# Design review: a nanobody against a nickel superoxide dismutase maturation protease

The target was the nickel-type superoxide dismutase maturation protease from Chloroflexota, and the sequence used may represent only one domain of it.

Target sequence: MLAARVAERVRITGPSMEPVLRDGDRVLVNRLAYLLRRPRPGEVVLARVSTVPGGVTVKRIAAVEGSGHLILLGDNRAQSTDSRHFGAVPPRAVVGRVWYRYWPPQRRGRLPRPAVHAPATAPTRGGTTAGVAAPAGPAIMTVAGAEGPKRE

Its site was a surface of strands and loops bordered by helical segments, where nonpolar side chains lay among charged ones. The binder was a nanobody (VHH).

Starting nanobody: QVQLVESGGGLVQAGGSLTLSCVASGRTSSILEMGWFRQAPGKEREFVAAIVVGIGMPNYADSVKGRFTISRDDAKNTVYLQMNSLKPEETAVYYCAAARPPYDYRRPENYKYWGQGTQVTVSS

The predicted pose of the binder on its target:
Amino acid sequence: MLAARVAERVRITGPSMEPVLRDGDRVLVNRLAYLLRRPRPGEVVLARVSTVPGGVTVKRIAAVEGSGHLILLGDNRAQSTDSRHFGAVPPRAVVGRVWYRYWPPQRRGRLPRPAVHAPATAPTRGGTTAGVAAPAGPAIMTVAGAEGPKRE
Amino acid sequence: QVQLVESGGGLVQAGGSLTLSCVASGRTSSILEMGWFRQAPGKEREFVAAIVVGIGMPNYADSVKGRFTISRDDAKNTVYLQMNSLKPEETAVYYCAAARPPYDYRRPENYKYWGQGTQVTVSS
Repeated sequence: MLAARVAERVRITGPSMEPVLRDGDRVLVNRLAYLLRRPRPGEVVLARVSTVPGGVTVKRIAAVEGSGHLILLGDNRAQSTDSRHFGAVPPRAVVGRVWYRYWPPQRRGRLPRPAVHAPATAPTRGGTTAGVAAPAGPAIMTVAGAEGPKRE
Repeated sequence: QVQLVESGGGLVQAGGSLTLSCVASGRTSSILEMGWFRQAPGKEREFVAAIVVGIGMPNYADSVKGRFTISRDDAKNTVYLQMNSLKPEETAVYYCAAARPPYDYRRPENYKYWGQGTQVTVSS
């Protein structure tokens, strides 16, 4: 299905992108966002990082290095495992741009800029992201937003 | 190899306003975050505010939220701290600091580069 290949539904777990994205939020990933242009600081991406639980993470691009590698940070600085831990990420590891929260309905919309004063929500979650069974239509992936201290 | 120079300190009445500036020079491409700390006589340096310079993501100490604003002029490699509604207990030397992001942007030991400081005195 063409829509399934260009857009992907992802469920967020963990606190690392609070308050912009919260545990249980469901988002759309545009897999074609970077076909004709490069990722830019401020955009939120789904990226492959082999060292995080589940092998994927959702983070904000804080900077682009001269090599084109991306410095990724969680919006919840205190409870994020990000480029401070796994280094810069090559652009080919980006699955797509996370741009729209479609669930829950009360917070549906495009992703806002990082919050200035909002504190992280209390629970720390260290969790392995488990994928749901592959449905016949668009798949929903569960992606940990990366937590503070890792589950080890 | 990064130099930070603060300016804008001085004497101000309680309730008044002051804007601090910090100009970064040298290898500024290695800086991801800049912040402000302050140190009153006989006390340790305490966090005031920080900003992720590439995206303008700010963070503030609870004691200054709503009164202080950190911002950046990318063209000038300059970070500003606008301080409103100043209180006498905010009298301190204010320092600019810079680093790649540490685990805790609130701790001064996580910053590699520091300015010489600028005195802010708030009279009652």

All structures were computed, as was every judgment that a mutation strengthened, weakened or preserved binding; nothing was measured. Residue numbers run sequentially along each chain and follow no antibody scheme.

In the starting model, the binder's E33 in CDR1 formed a salt bridge with target R77, and its R100 in CDR3 formed one with target E65. From CDR2, V52 met target L73, I55 lay against P41, G42 and A62, M57 reached D75, R77 and P114, and P58 rested on V116. Framework Y60 touched target H117. From CDR3, P101 met target L73 and Y105 leaned on R77, while Y103 contacted H85 and made a backbone hydrogen bond to R84.

Each step was built on, and compared with, the best design at that point, called the parent.

## 1. V52E/P101Q

The V52E/P101Q variant's predicted affinity sank far below the parent's. Binder V52 in CDR2 and P101 in CDR3 had both rested against target L73, and the variant could not be placed reliably on the target. A carboxylate and an amide are poor partners for a leucine, since burying them strips away water without replacing its hydrogen bonds. That mismatch was a plausible cause, though either mutation could have dominated.

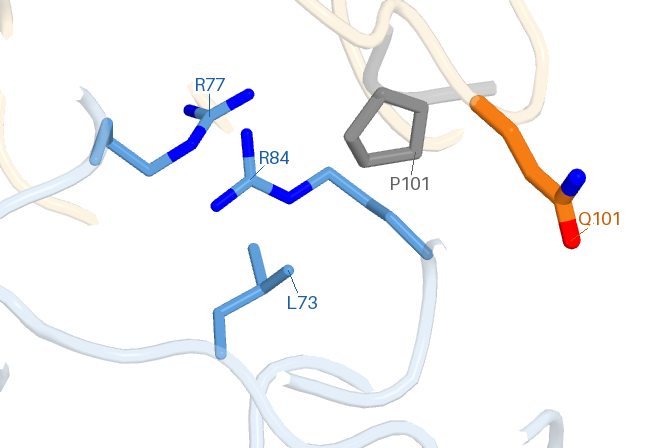
P101Q near target L73, R77 and R84, with the variant laid onto the parent's pose, the old side chain in gray, the new one in orange and target residues in blue. Only one of the repeated predictions is pictured each time, with dashes for its possible hydrogen bonds; some don't hold up in repeat predictions, and the text doesn't count them.

## 2. P58L/Y103L

P58L/Y103L in the binder produced tighter predicted binding than the parent. In CDR2, L58 kept the proline's contact with target V116. In CDR3, L103 kept both the backbone hydrogen bond to target R84 and the contact with H85, so neither required an aromatic ring. Leucine may have fitted one or both places better, but the unchanged partners did not explain the gain. Both mutations were carried forward.

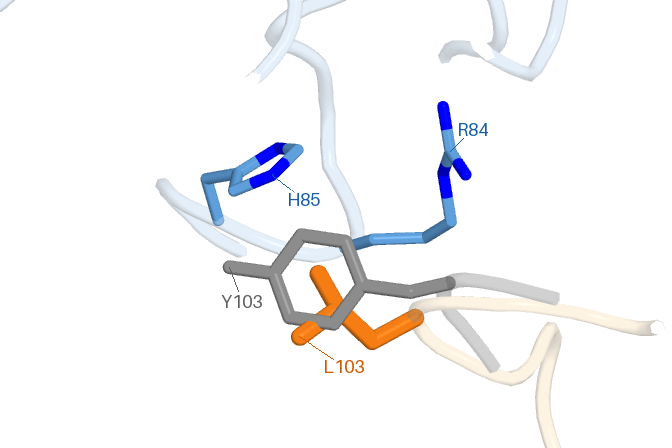
Y103L in the binder beside target R84 and H85.

## 3. I55V/L103M

With I55V/L103M, the binder's modelled affinity for the target fell. Binder I55 had contacted target P41 and A62; the smaller valine kept A62, left P41 and met G42, R60 and P114 as the binder moved. M103 preserved the leucine's interactions and also lay against target R84. Touching more residues evidently did not ensure a better fit, though the cost could not be assigned to either mutation. The parent was retained.

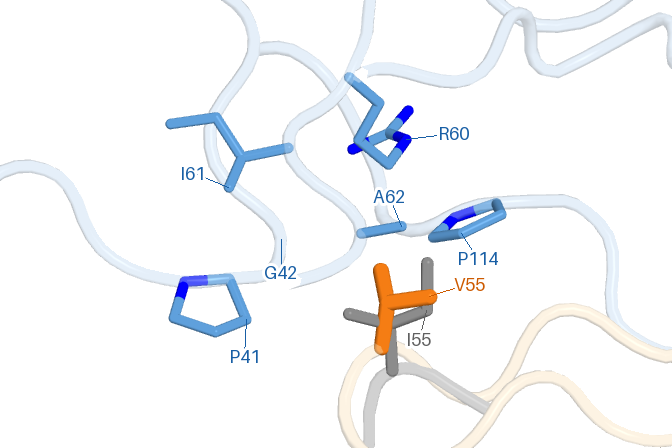
I55V among target P41, G42, R60, I61, A62 and P114.

## 4. L103Q/R107Y

The L103Q/R107Y variant's affinity was predicted to drop below the parent's. Binder Q103 still made the backbone hydrogen bond to target R84 but lost H85, suggesting that a polar amide suited that surface less than leucine did. Further along CDR3, R107 had only grazed target E152, and tyrosine found no lasting partner. The binder also shifted, and its L32 in CDR1 came away from target I71. Neither mutation was kept.

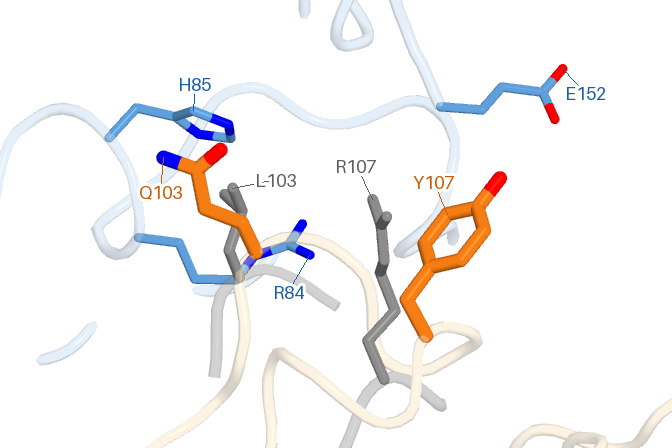
L103Q and R107Y with target R84, H85 and E152.

## 5. P102Q/R107K

Compared with the parent, P102Q/R107K produced much looser computed binding. In CDR3, Q102 retained the proline's backbone hydrogen bond to target R77 and added one to R84, while K107 lost the faint contact with E152. However, the pose changed, binder L103 lost its own bond to R84, and binder L58 left target V116. Proline restricts the backbone, so its removal may have let the loop rearrange, although R107K could have contributed. The parent stayed.

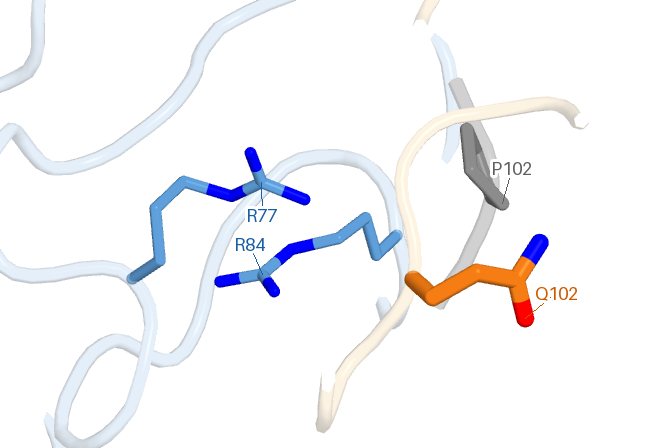
P102Q next to target R77 and R84.

## 6. E33Q/I55F

With E33Q/I55F, predicted affinity fell sharply, and the variant was dropped. No dependable bound arrangement emerged, so only the old contacts offered clues. Glutamine at binder position 33 kept roughly the shape of glutamate but removed the charge that had paired with target R77. Phenylalanine at 55 brought a large ring to where isoleucine had fitted against target P41 and A62. Lost attraction, crowding or both could have been responsible.

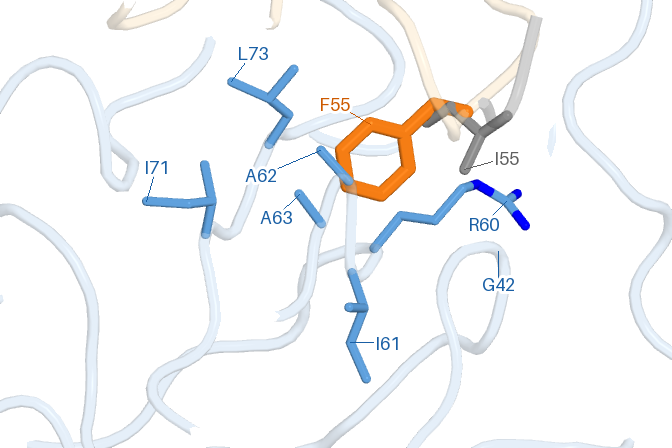
I55F laid onto the parent's pose, near target G42, R60, I61, A62, A63, I71 and L73.

## 7. G54A/L58V

The G54A/L58V variant's expected affinity rose above the parent's. In CDR2, G54 had lacked a consistent partner, whereas alanine reached target P41. V58 gave up the leucine's contact with target V116 and only brushed H117, A118 and P119. A methyl group against a proline ring was an appealing explanation, since it buries nonpolar surface with little added bulk, but the mutations were not tested separately. Both entered the new parent.

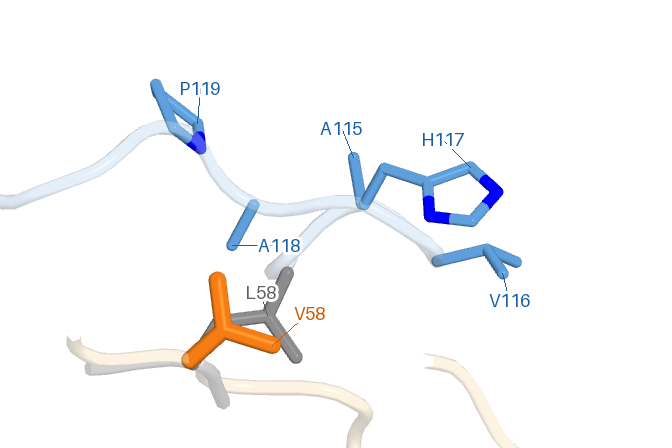
L58V alongside the target stretch from A115 to P119.

## 8. E33Q/V58L

E33Q/V58L produced far looser predicted binding than the parent, and was discarded. Again the binder could not be positioned with confidence. V58L merely restored a leucine that an earlier parent had accommodated, at a position now making only glancing contact. E33Q, by contrast, was shared with step 6. Together the results pointed to the salt bridge between binder E33 and target R77 as a likely anchor, although E33Q was never tried alone.

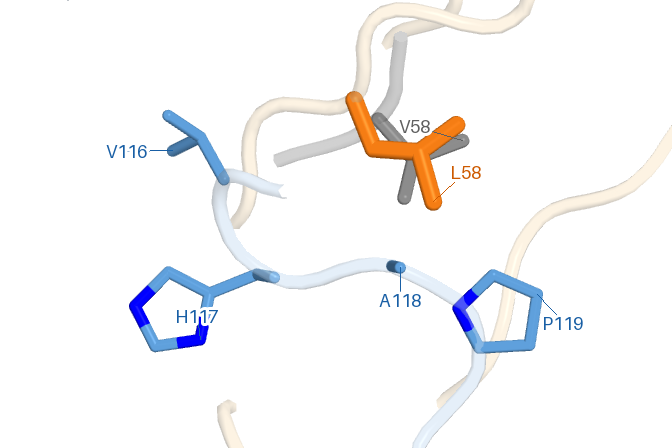
V58L near target V116, H117, A118 and P119.

## 9. G56R/L103F

With G56R/L103F, the binder's computed affinity declined. In CDR2, G56 had skimmed target A115, V116 and A118, and arginine made firmer contact with V116 and H117. F103 lay against target R84 but lost the backbone hydrogen bond and the contact with H85. As the binder moved, its L32 left target A63 and I71, and its I55 left P114. Either larger side chain may have levered it away from these contacts. The parent was unchanged.

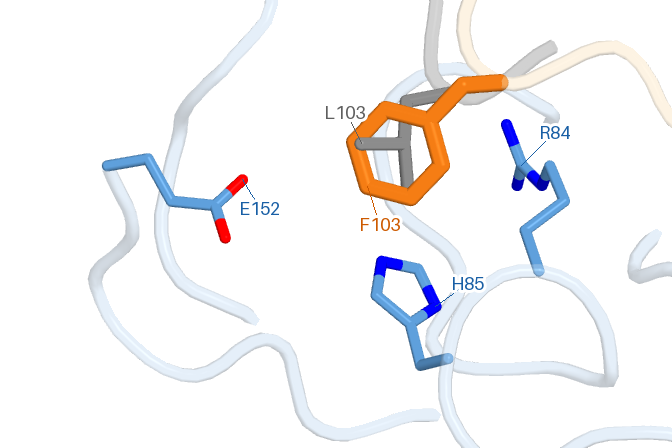
L103F with target R84, H85 and E152.

## 10. A54G/I55L

The A54G/I55L variant's modelled affinity sank below the parent's. Returning binder position 54 to glycine removed its contact with target P41. In a shifted pose, L55 kept target A62 and P114 but exchanged P41 and G42 for R60. Neither position now covered P41, which echoed the loss in step 3 and suggested that this proline was a useful nonpolar foothold. A54 and I55 were retained.

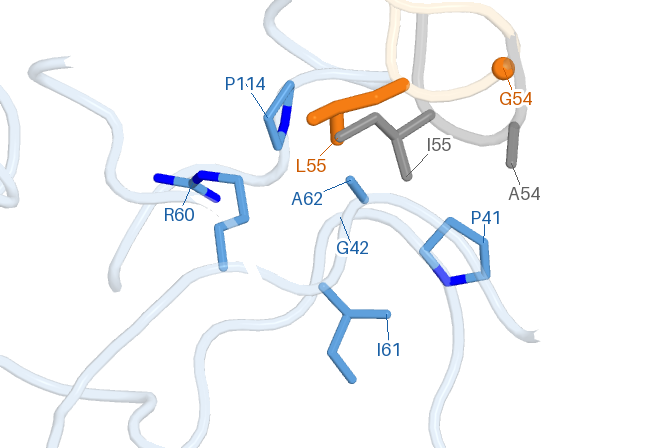
I55L and A54G among target P41, G42, R60, I61, A62 and P114.

## 11. P102E

P102E in the binder gave looser predicted binding than the parent. Glutamate contacted target I71, S83 and R84, but brought its negative charge close to target E65. The backbone hydrogen bond to target R77 passed to binder P101, while binder L32, V52 and M57 lost target I71, L73 and D75, respectively. Repulsion probably contributed, yet the variant carrying neutral glutamine in step 5 had also suffered, so loss of proline's constraint was the explanation that fitted both. P102 stayed.

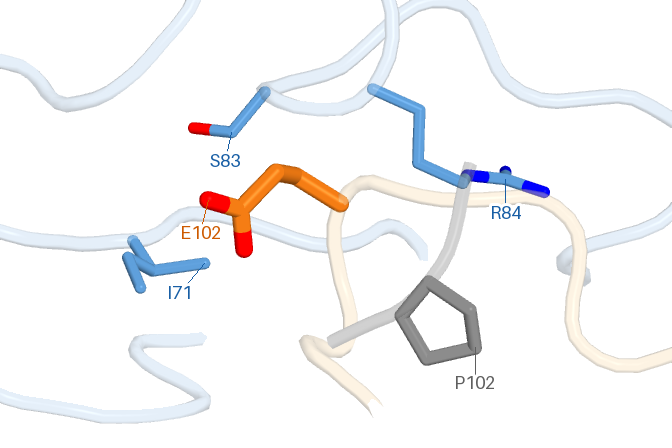
P102E near target I71, S83 and R84, with the parent laid onto the new pose.

## 12. M57I/L103M

With M57I/L103M, expected affinity fell steeply. In CDR2, M57 had contacted target D75, whereas isoleucine met P114. M103 lost H85 and the backbone hydrogen bond, barely reaching target R84. Binder L32 gained target A62, but I55 lost P114 and P101 lost L73 and R84. Because M103 had kept its interactions in step 3, the shorter, branched I57 may have driven the disruption, though the parents differed. Neither mutation went forward.

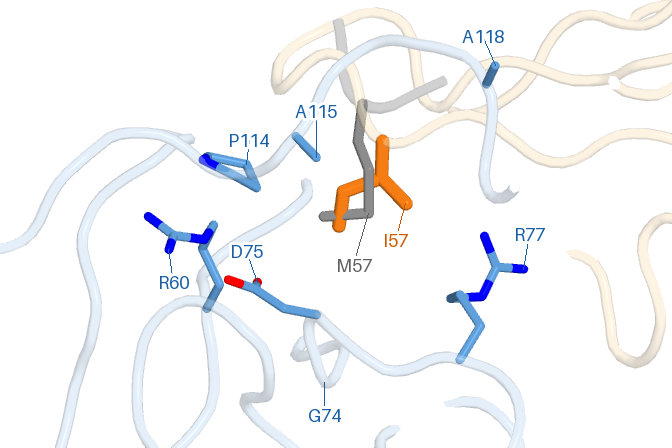
M57I with target R60, G74, D75, R77, P114, A115 and A118.

## 13. V58I/Y105I

The V58I/Y105I variant's affinity was computed to fall below the parent's. Binder position 58 remained peripheral, just touching target H117. In CDR3, Y105 had rested against target R77, which isoleucine scarcely reached; the pose also moved, and binder V52 lost target L73. An aromatic ring offers arginine a broad, electron-rich face that isoleucine lacks, making Y105I the likelier cause. The parent was kept.

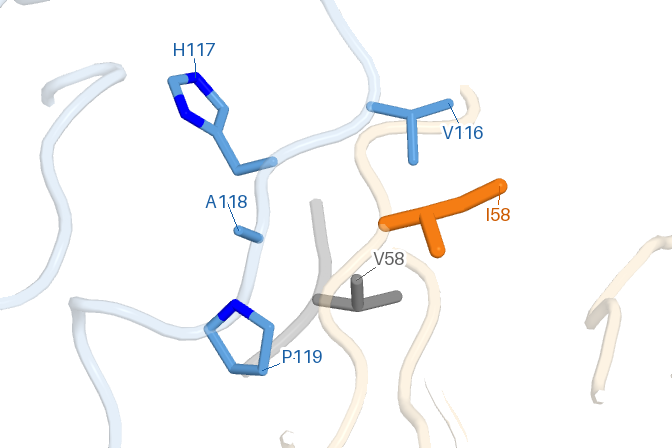
V58I beside target V116, H117, A118 and P119.

## 14. P101L

Relative to the parent, P101L produced tighter modelled binding. This CDR3 leucine contacted target L73 and R84, as the proline had, while binder M57 replaced V52 against L73. A longer nonpolar side chain may have fitted better between the target's leucine and the hydrocarbon portion of its arginine. That reading was consistent with the poor result for the variant carrying polar Q101 in step 1. P101L was carried forward.

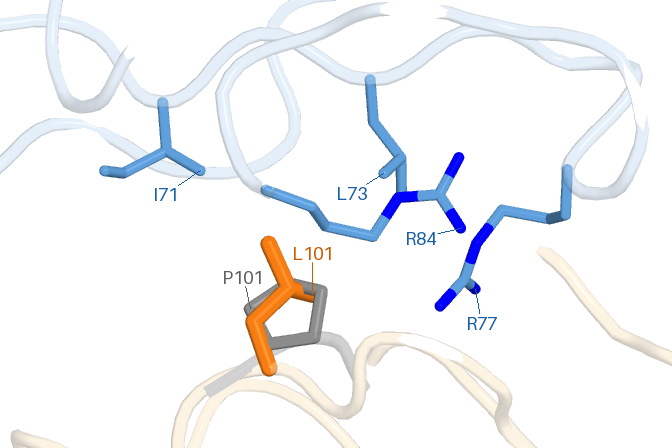
P101L among target I71, L73, R77 and R84.

## 15. Y105R

With Y105R, the binder's predicted affinity for the target dropped. The new arginine still lay against target R77, but now placed like charges together. The pose shifted, and a new contact between binder L101 and target I71 apparently did not compensate. Taken with step 13, this suggested that R77 was better served by an uncharged aromatic neighbour than by an aliphatic or positive one. Y105 was retained.

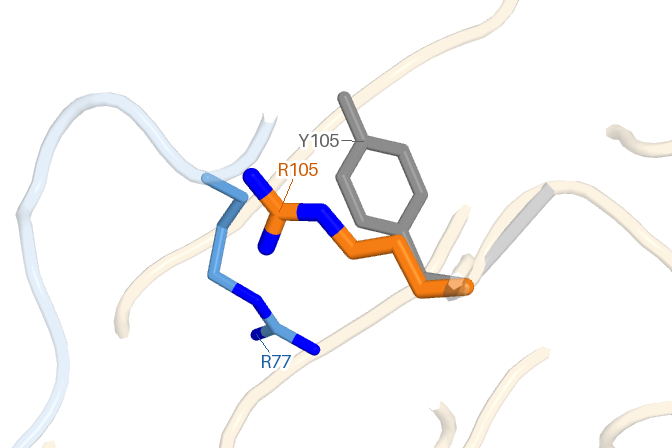
Y105R next to target R77.

## 16. L32P

The L32P variant's expected affinity sank below the parent's. In CDR1, L32 had spanned target A63 and I71, whereas proline reached only A63. The binder moved, bringing its V52 against target A62. Shorter reach probably cost useful nonpolar contact, and proline may also have altered the loop's shape. The mutation was not adopted.

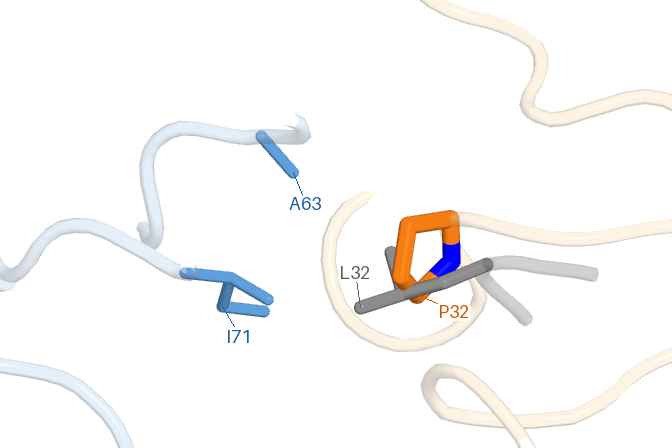
L32P beside target A63 and I71.

## The resulting design

The best design came from step 14 and carried G54A/P58V/P101L/Y103L relative to the start. Its predicted binding was far better than the starting nanobody's, and its interface was modelled with confidence.

Final nanobody: QVQLVESGGGLVQAGGSLTLSCVASGRTSSILEMGWFRQAPGKEREFVAAIVVAIGMVNYADSVKGRFTISRDDAKNTVYLQMNSLKPEETAVYYCAAARLPLDYRRPENYKYWGQGTQVTVSS

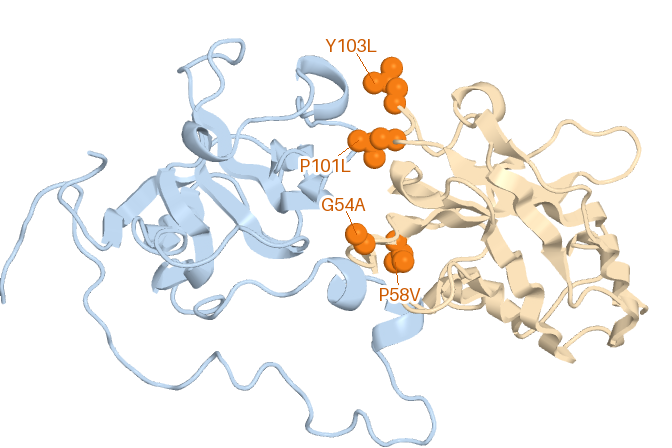
The whole final complex, with the target in pale blue, the binder in pale orange and the side chains that differ from the start as orange spheres.

## What this target wants from a binder

The predictions favored closely fitted nonpolar contacts supported by complementary charges. The binder's acidic E33 paired with target R77, which also had aromatic Y105 against it. Binder R100 paired with target E65, though that position was never varied.

In CDR3, the preferred arrangement was leucine at 101 against target L73 and R84, proline at 102 with its backbone bond to R77, and leucine at 103 against H85 with a backbone bond to R84. In CDR1, leucine at 32 covered target A63 and I71. In CDR2, the models favored small A54 against target P41, branched I55 against P41, G42 and A62, and flexible M57 against L73, D75 and P114. Position 58 appeared peripheral.

Single mutations argued against a negative charge at binder position 102, a positive charge at 105 and proline at 32. Less directly, because the mutations came in pairs, the predictions also disfavored neutralizing E33, putting polar groups against target L73, reshaping the side chains at binder positions 55 or 57, and replacing L103 with glutamine, methionine or phenylalanine.